Scientist: The target is Ribonuclease 3 from Bacillota, possibly one domain of it.
Target sequence: MRLKGGQFKLSCKEAVELLEALGWPVQNEALYQEALTHSSYAYEQESLGSNERLEFLGDAVLELVISEYFFKAFLHDSEGKLSLMRHNVVNEKSLAQIAREINLGTYLKLGKGEMQSGGAEKSSVLADALEALIGALFLDLGYQAASSLIIALFKPILAAVERGDIPLLDYKTMLQETCQSRIGKNPVYRITAEFGPPHDKTFQAVVKLDNKVIGTGMGKSKKDAEQSAAQAAWESLEF
Starting nanobody: DVQLQASGGGSVQAGGSLRLSCVASQNISNAITLGWYRQVPGSQRERVALIMGDYIDYAGSVEGRFTISRDNAKNSIYLQMNNLKPEDSAVYYCRAYSGKEYWGQGTQVTVSS

Here is the predicted structure of the unmutated complex.
Amino acid sequence: MRLKGGQFKLSCKEAVELLEALGWPVQNEALYQEALTHSSYAYEQESLGSNERLEFLGDAVLELVISEYFFKAFLHDSEGKLSLMRHNVVNEKSLAQIAREINLGTYLKLGKGEMQSGGAEKSSVLADALEALIGALFLDLGYQAASSLIIALFKPILAAVERGDIPLLDYKTMLQETCQSRIGKNPVYRITAEFGPPHDKTFQAVVKLDNKVIGTGMGKSKKDAEQSAAQAAWESLEF
Amino acid sequence: DVQLQASGGGSVQAGGSLRLSCVASQNISNAITLGWYRQVPGSQRERVALIMGDYIDYAGSVEGRFTISRDNAKNSIYLQMNNLKPEDSAVYYCRAYSGKEYWGQGTQVTVSS
């Protein structure tokens, strides 16, 4: 007899099966069961154990691991370039791609509505679950083991970024998209100063939001100065 | 599909050594997990060693005696088995995982006392 009370789909694989498929060493299985429990399922079961807190932790762990990797791999690149490379790795599209590669959706516990709307295939759901797994991995095994396993899992995307196959986003574009999505407004740039002889000028730019300066930058062209200002704004804004 | 061909098994006296090899039909450099498993008839298959990136893990029963390695240029996985014991007698299987699971056909290791 199958479970009654609305459990009509039994194709959801157990967390232990994922861990065995990956070959991950496991000390506390409950962490991974929680990581694979979407809030929609927890809500329908009136449970307090969903993956949102693990996702929160996992986001920080992933960012640190990838930052450390690039810091060590690209000794001569600027902080700005390292940040762009990290952004090309640590994003919803990349996380969802990795999640699909390991068939993560087949292990997710989703509520009926979320499952019927294709939640197991949604990029946001998959990315969040992968971050939650990373949080669980960190809590279970500590940083060194988690770091090694994360780098192995992300190897194809890391290799692509290292080869230059993934276009780097620029800070002006990133700032504009963020400002538009959060407050519905566009940043405005202004060149505020120029220095040096005509063939070797340095420019100073500001970027404003609602007529308030949110970043200042310098560059050898007006475009470079504006990108530098956008970078300063991006790095200082709390969204 | 990836095909895995395991070899290097045989009979050896306790305390002896063997080196298992597993050659893949396709590039394994991007495999998520590579490993060796073993099975005694009537028992479940157990993991002996794994590689996931730079992370390597061994079963407690073989730690310090077995060494897993890989050679991506040769699409090969190895298991160096030293100080063999009768308890190590089993069929040894290599495994590769890349979202789908691939197994070698197995190679017999027999350790006599």
Everything said here about structure or binding is computed, not measured: these are in silico predictions, resting on how a model scores the interface. Numbering runs sequentially along each chain as shown. The first candidate carries I32->L + Y97->V. In the starting design, I32 in CDR1 sits against the target's L153, and Y97 in CDR3 covers the target's A21 and L22. What happens?

Colleague: Predicted affinity decreases sharply, so the starting design remains the parent. The model no longer places the candidate with confidence, which leaves no new contacts to read. Valine is smaller than tyrosine and has no ring, so lost cover over A21 and L22 may contribute, but the two mutations can't be separated.

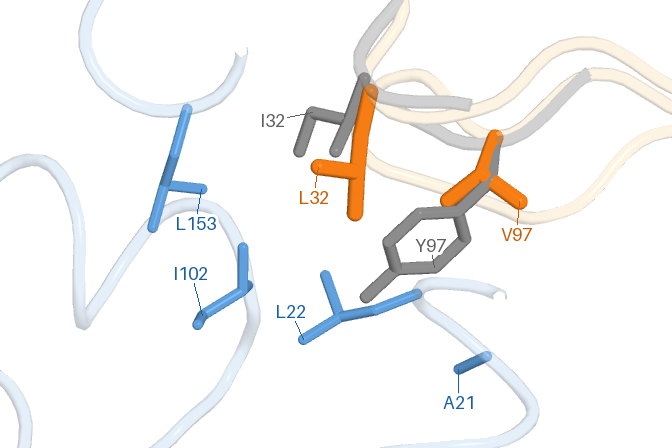
Close-up of I32->L and Y97->V laid onto the earlier design's pose, with the old side chains gray, the new ones orange and the target's A21, L22, I102 and L153 blue. The close-ups each come from a single predicted structure, whose polar contacts are dashed; the text counts only contacts that most of the models share.

Scientist: Next, R95->P + G99->R, both in CDR3. The R95 side chain hydrogen-bonds to the target's backbone at A21, while G99 uses its own backbone to hydrogen-bond to the target's N103.

Colleague: This one is predicted to bind much more weakly, and the parent stays. Again the binding pose is too uncertain to interpret. Proline's side chain can't form the hydrogen bond that R95 makes, which is a plausible part of the loss. Whether arginine at 99 also hurts can't be told from this pair.

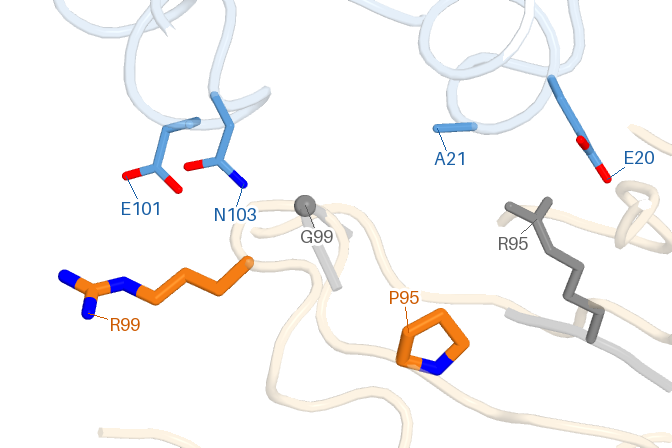
Close-up of R95->P and G99->R, with the target's E20, A21, E101 and N103.

Scientist: Now D57->S + G99->F. D57, in CDR2, has no lasting contact with the target, and G99 still has only that backbone hydrogen bond to N103.

Colleague: The candidate comes out far ahead in the prediction and becomes the new parent. F99 now lies against the target's E101, I102 and L153, while S57 only grazes P25. Elsewhere, N30 gains contact with K155 and I32 with A152, although L50 loses G23 and M52 loses W24 and A152. A likely reason is that the phenylalanine ring covers nonpolar helix surface that glycine left open, though D57->S came along with it.

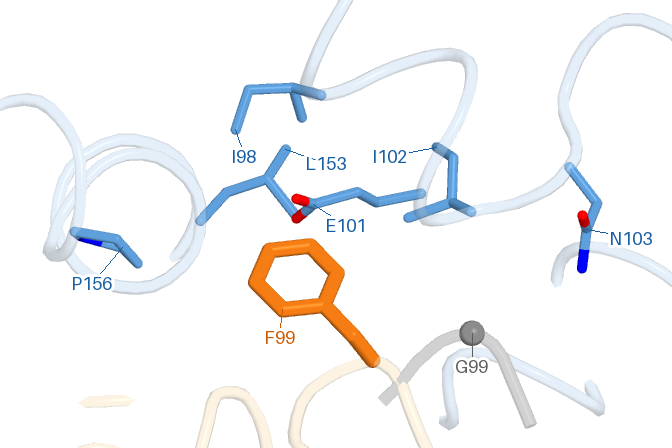
Close-up of G99->F, with the target's I98, E101, I102, N103, L153 and P156.

Scientist: On that parent, take S29->T alone. S29 is in CDR1 and makes only a marginal contact with the target's K155.

Colleague: Predicted affinity is essentially unchanged, so the parent is kept. T29 has no lasting contact with the target at all. Serine and threonine are both small and hydroxyl-bearing, and so little was touching here that a flat result is unsurprising.

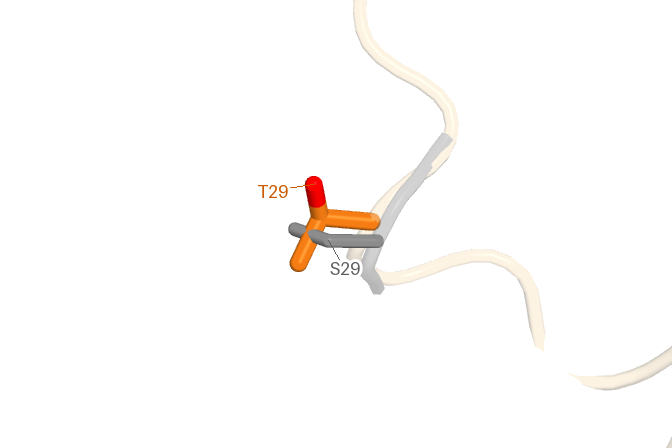
Close-up of S29->T, where no target residue is close enough to be drawn.

Scientist: S29->A + Y55->L, then. S29 has that same faint contact with K155. Y55, in CDR2, rests on the target's P25 and A145.

Colleague: The pair is expected to reduce affinity by a wide margin, and the parent doesn't change. No dependable pose comes with it. Position 29 contributes little contact, so suspicion falls on Y55->L, where a flat aromatic ring gives way to a smaller aliphatic side chain. That remains an inference, since neither mutation is tested alone.

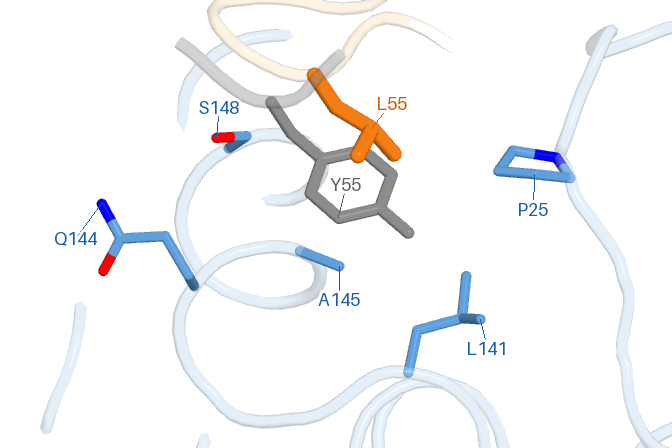
Close-up of Y55->L, with the target's P25, L141, Q144, A145 and S148.

Scientist: What about three CDR2 mutations together, L50->F + M52->A + Y55->W? In the parent, L50 touches P25, M52 reaches P25, A145 and L149, and Y55 covers P25 and A145.

Colleague: It falls far behind in the prediction, and the parent carries on. The model can't settle on a placement. Two side chains grow while M52 shrinks to alanine, so the fit around P25 and A145 may be upset, but nothing here says which mutation matters most.

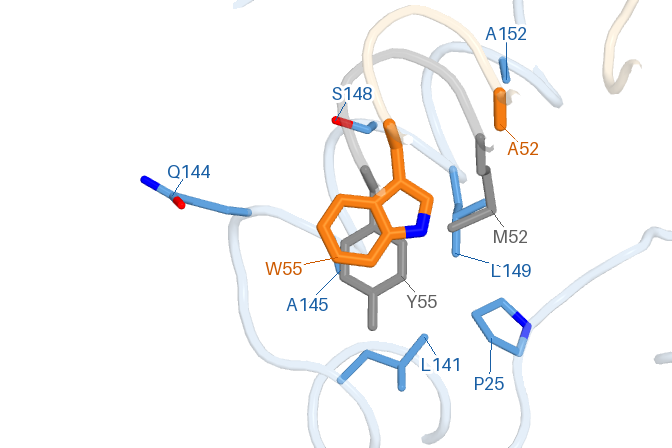
Close-up of M52->A and Y55->W, with the target's P25, L141, Q144, A145, S148, L149 and A152.

Scientist: T33->D + Y97->F pairs CDR1 with CDR3. The T33 side chain hydrogen-bonds to the target's backbone at L22, and Y97 lies on the L22 side chain.

Colleague: Much weaker binding is predicted, and the parent holds its place. This candidate also lacks a trustworthy pose. Aspartate brings a negative charge to a spot beside nonpolar L22, which may be costly. Phenylalanine keeps the ring at 97 but drops the hydroxyl, and its share of the loss is unknown.

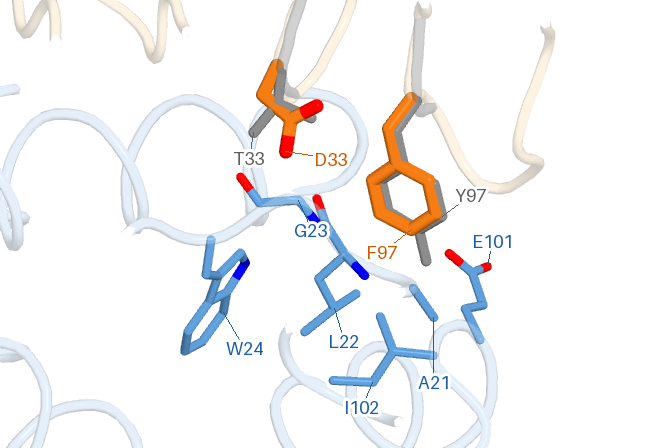
Close-up of T33->D and Y97->F laid onto the earlier design's pose, with the target's A21, L22, G23, W24, E101 and I102.

Scientist: Then L50->A + G53->S + S98->N. L50 touches P25, G53 has a slight contact with S148, and S98 in CDR3 has no steady contact.

Colleague: Predicted affinity increases, and this candidate becomes the parent. S53 now sits against A152, N98 brushes P156, and A50 has no lasting contact. The framework residue R47 also changes partners: it gives up its hydrogen bond to the backbone of W24, gains a salt bridge with the target's E20 and touches G23. M52 shifts from P25 and A145 to G23. The new pairing of opposite charges may help, but credit belongs to the trio as a whole.

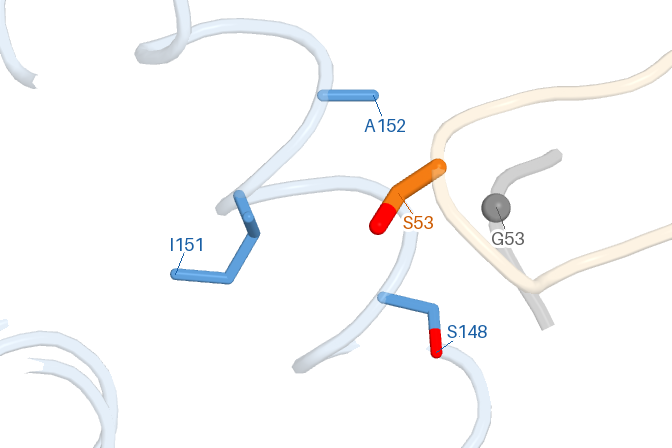
Close-up of G53->S, with the target's S148, I151 and A152.

Scientist: F99->R, by itself. In this parent F99 covers I98, E101, I102 and P156.

Colleague: The single mutation is predicted to weaken binding greatly, so F99 stays in the parent. R99 does form a salt bridge with the target's E101, but its contacts with I98, I102 and P156 disappear. I32 also loses A152, and R47 loses its salt bridge with E20. The new charge pairing apparently doesn't repay the lost nonpolar contact.

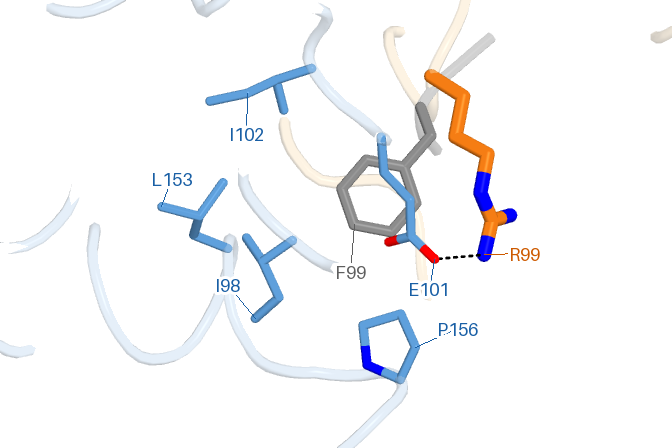
Close-up of F99->R, with the target's I98, E101, I102, L153 and P156.

Scientist: Another single mutation: M52->V in CDR2. M52 touches G23 and L149.

Colleague: This comes out ahead in the prediction, and V52 enters the parent. It reaches W24, S148 and L149. Around it, T33 gains G23, R47 regains its hydrogen bond to the backbone of W24, and S53 moves from A152 to S148. There are costs too: D54 loses a hydrogen bond to S148, and Y55 loses P25. Valine is smaller than methionine yet still nonpolar, so it may simply fit this spot better.

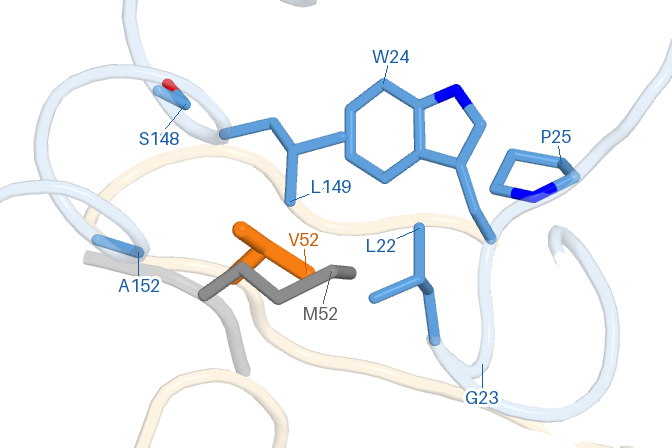
Close-up of M52->V, with the target's L22, G23, W24, P25, S148, L149 and A152.

Scientist: T33->Y + Y55->M on the new parent. T33 holds the backbone of L22 through its side chain and touches G23, while Y55 lies on W24 and A145.

Colleague: The candidate is expected to lose a great deal of affinity, and the parent is unchanged. Its pose isn't reliable enough to describe. Tyrosine is much bulkier than threonine and may not fit beside L22 and G23. Methionine, for its part, removes the ring facing W24. Either could matter.

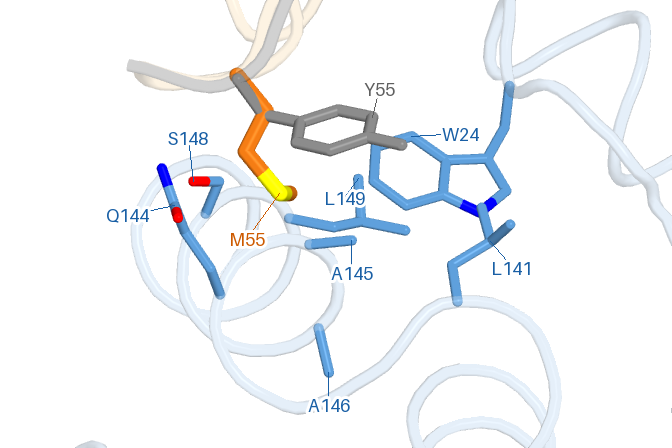
Close-up of Y55->M laid onto the earlier design's pose, with the target's W24, L141, Q144, A145, A146, S148 and L149.

Scientist: And N30->L + S57->L? N30, in CDR1, sits against K155, and S57, in CDR2, against P25.

Colleague: Together they are predicted to bind far more weakly, so the parent remains. L57 keeps its contact with P25, but L30 has only a trace of contact with K155. T33 and R47 both lose G23, and R47 loses its hydrogen bond to the backbone of W24. Swapping polar asparagine for nonpolar leucine beside a charged lysine is a likely handicap, though the pair can't be split.

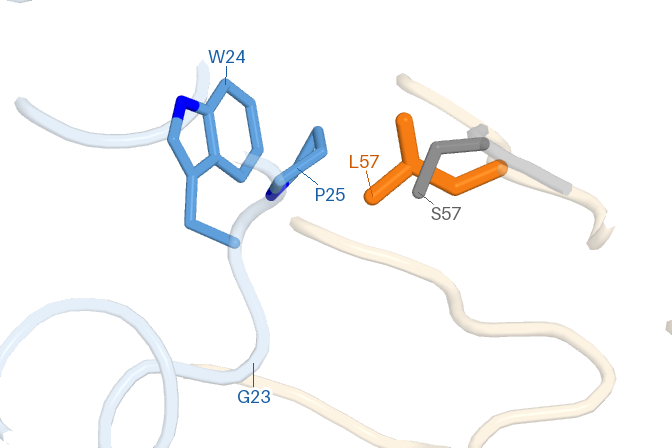
Close-up of S57->L, with the target's G23, W24 and P25.

Scientist: Back to position 99, with F99->G alone. In this parent the ring covers E101, I102 and L153.

Colleague: It lands behind in the prediction, though not as drastically as many of the others, and F99 is retained. G99 keeps only light contact with E101, I102 and N103. T33 picks up L22 and Y97 picks up A21, but I32 loses A152 and T33 loses G23. Without a side chain, glycine probably leaves the nonpolar patch uncovered.

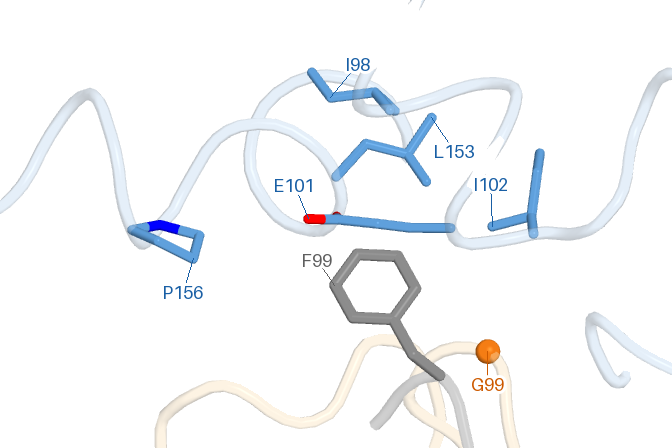
Close-up of F99->G, with the target's I98, E101, I102, L153 and P156.

Scientist: Y55->F + F99->Y takes a hydroxyl off one ring and adds one to another. Y55 touches W24 and A145, and F99 has the same three partners as before.

Colleague: The prediction shows no real difference, so the parent is kept. F55 holds W24 and A145 and adds P25. Y99 stays on E101 and I102, and its side chain hydrogen-bonds to the backbone of L153. Both positions remain aromatic, which probably explains the level result, although offsetting effects can't be excluded.

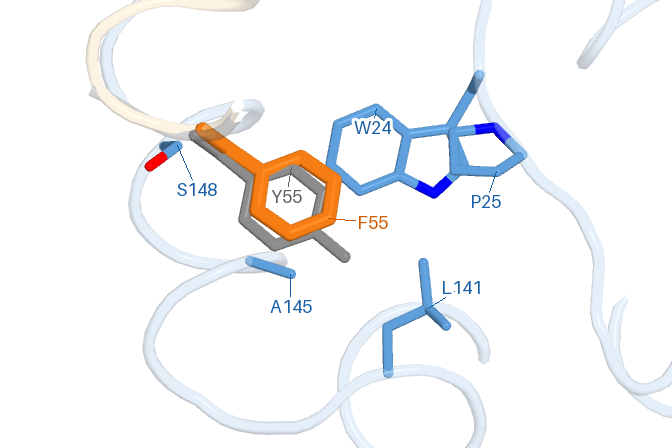
Close-up of Y55->F, with the target's W24, P25, L141, A145 and S148.

Scientist: N30->Q + Y55->Q puts glutamine at both places. N30 sits against K155, and Y55 against W24 and A145.

Colleague: Predicted affinity drops steeply, and the parent stands. No firm pose emerges. At 55, glutamine swaps an aromatic ring for a polar chain, a poor match for W24 and A145. At 30 the change is only a slightly longer side chain, but its effect isn't isolated.

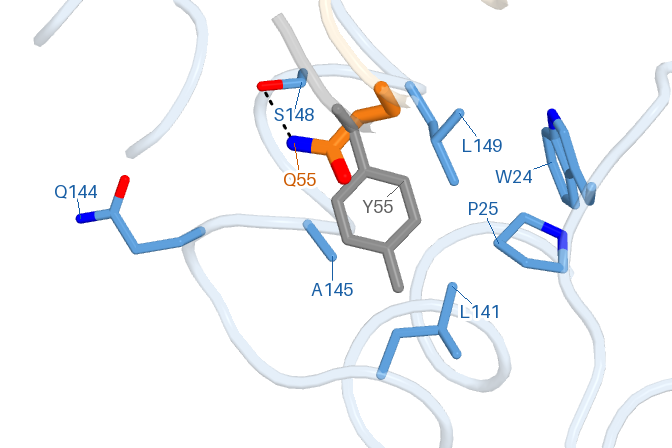
Close-up of Y55->Q, with the target's W24, P25, L141, Q144, A145, S148 and L149.

Scientist: D54->F + R95->K, next. D54, in CDR2, has a faint contact with S148, and the R95 side chain hydrogen-bonds to the backbone of A21.

Colleague: The pair is predicted to bind more weakly, by a clear but not extreme margin, and the parent stays. That is puzzling locally: F54 gains Q144, S147 and S148, and K95 hydrogen-bonds to the backbone of both E20 and A21. Elsewhere, though, T33 loses G23, Y55 loses W24, and R47 loses its hydrogen bond to the backbone of W24. The contacts don't settle the cause.

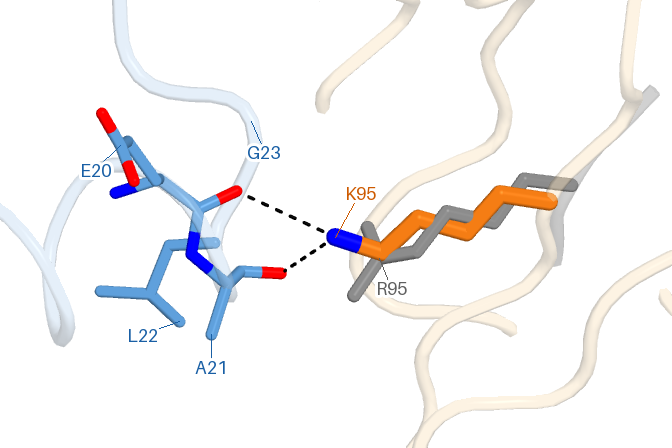
Close-up of R95->K, with the target's E20, A21, L22 and G23.

Scientist: And Y55->W + R95->N? The old contacts are W24 and A145 for Y55, and the backbone of A21 for R95.

Colleague: A large loss of affinity is predicted, and the parent is kept. The model offers no convincing pose. Tryptophan is aromatic but bulkier than tyrosine, and asparagine is shorter than arginine and uncharged, so either might spoil the fit.

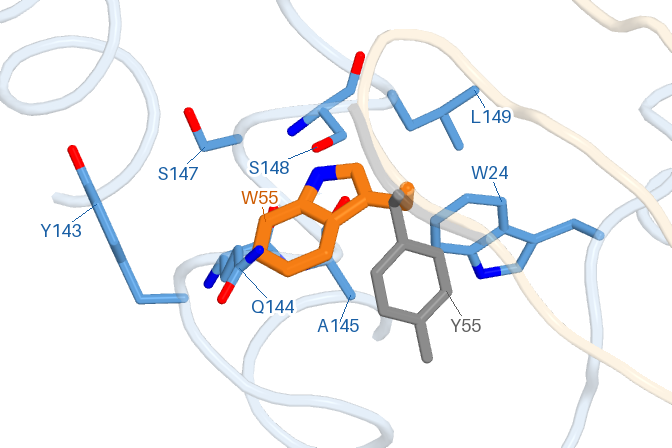
Close-up of Y55->W laid onto the earlier design's pose, with the target's W24, Y143, Q144, A145, S147, S148 and L149.

Scientist: So which design is the overall best?

Colleague: The parent that gained M52->V. It differs from the start by L50->A, M52->V, G53->S, D57->S, S98->N and G99->F, and is predicted to bind far more tightly than the starting design.
Final design: DVQLQASGGGSVQAGGSLRLSCVASQNISNAITLGWYRQVPGSQRERVAAIVSDYISYAGSVEGRFTISRDNAKNSIYLQMNNLKPEDSAVYYCRAYNFKEYWGQGTQVTVSS

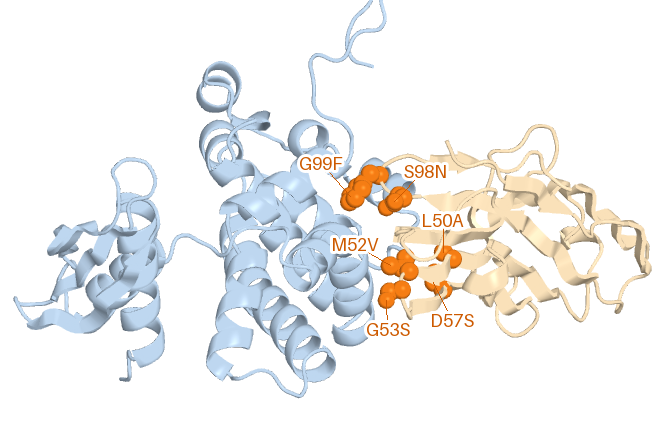
The whole final complex, with the target pale blue, the binder pale orange and the side chains that differ from the start shown as orange spheres.

Scientist: What does this target want from a binder?

Colleague: The predictions favor a flat aromatic side chain at 99, against E101, I102 and L153. Phenylalanine does well and tyrosine seems tolerated, while glycine and arginine each fall behind when tested alone. A salt bridge to E101 is no substitute for that nonpolar cover.

Position 52 favors a compact nonpolar residue near W24 and L149: valine is predicted to beat methionine directly. Position 55 appears to want tyrosine or phenylalanine over W24 and A145. Leucine, methionine, glutamine and tryptophan all appear in failed candidates, but always with other mutations.

Around the loop at G23 and W24, the safest course is to keep the polar anchors: T33 on the backbone of L22, R95 on the backbone of A21, and R47, which pairs with E20 and was never varied. Keeping Y97 on L22 and N30 by K155 is also prudent, though the evidence at 33, 95, 97 and 30 comes only from combinations. Small residues at 50, 53 and 57 sit well in the best design, without individual proof.

What to avoid, then, is charge or missing bulk at 99, and, more tentatively, a non-aromatic or oversized side chain at 55 and a bulky or acidic one at 33.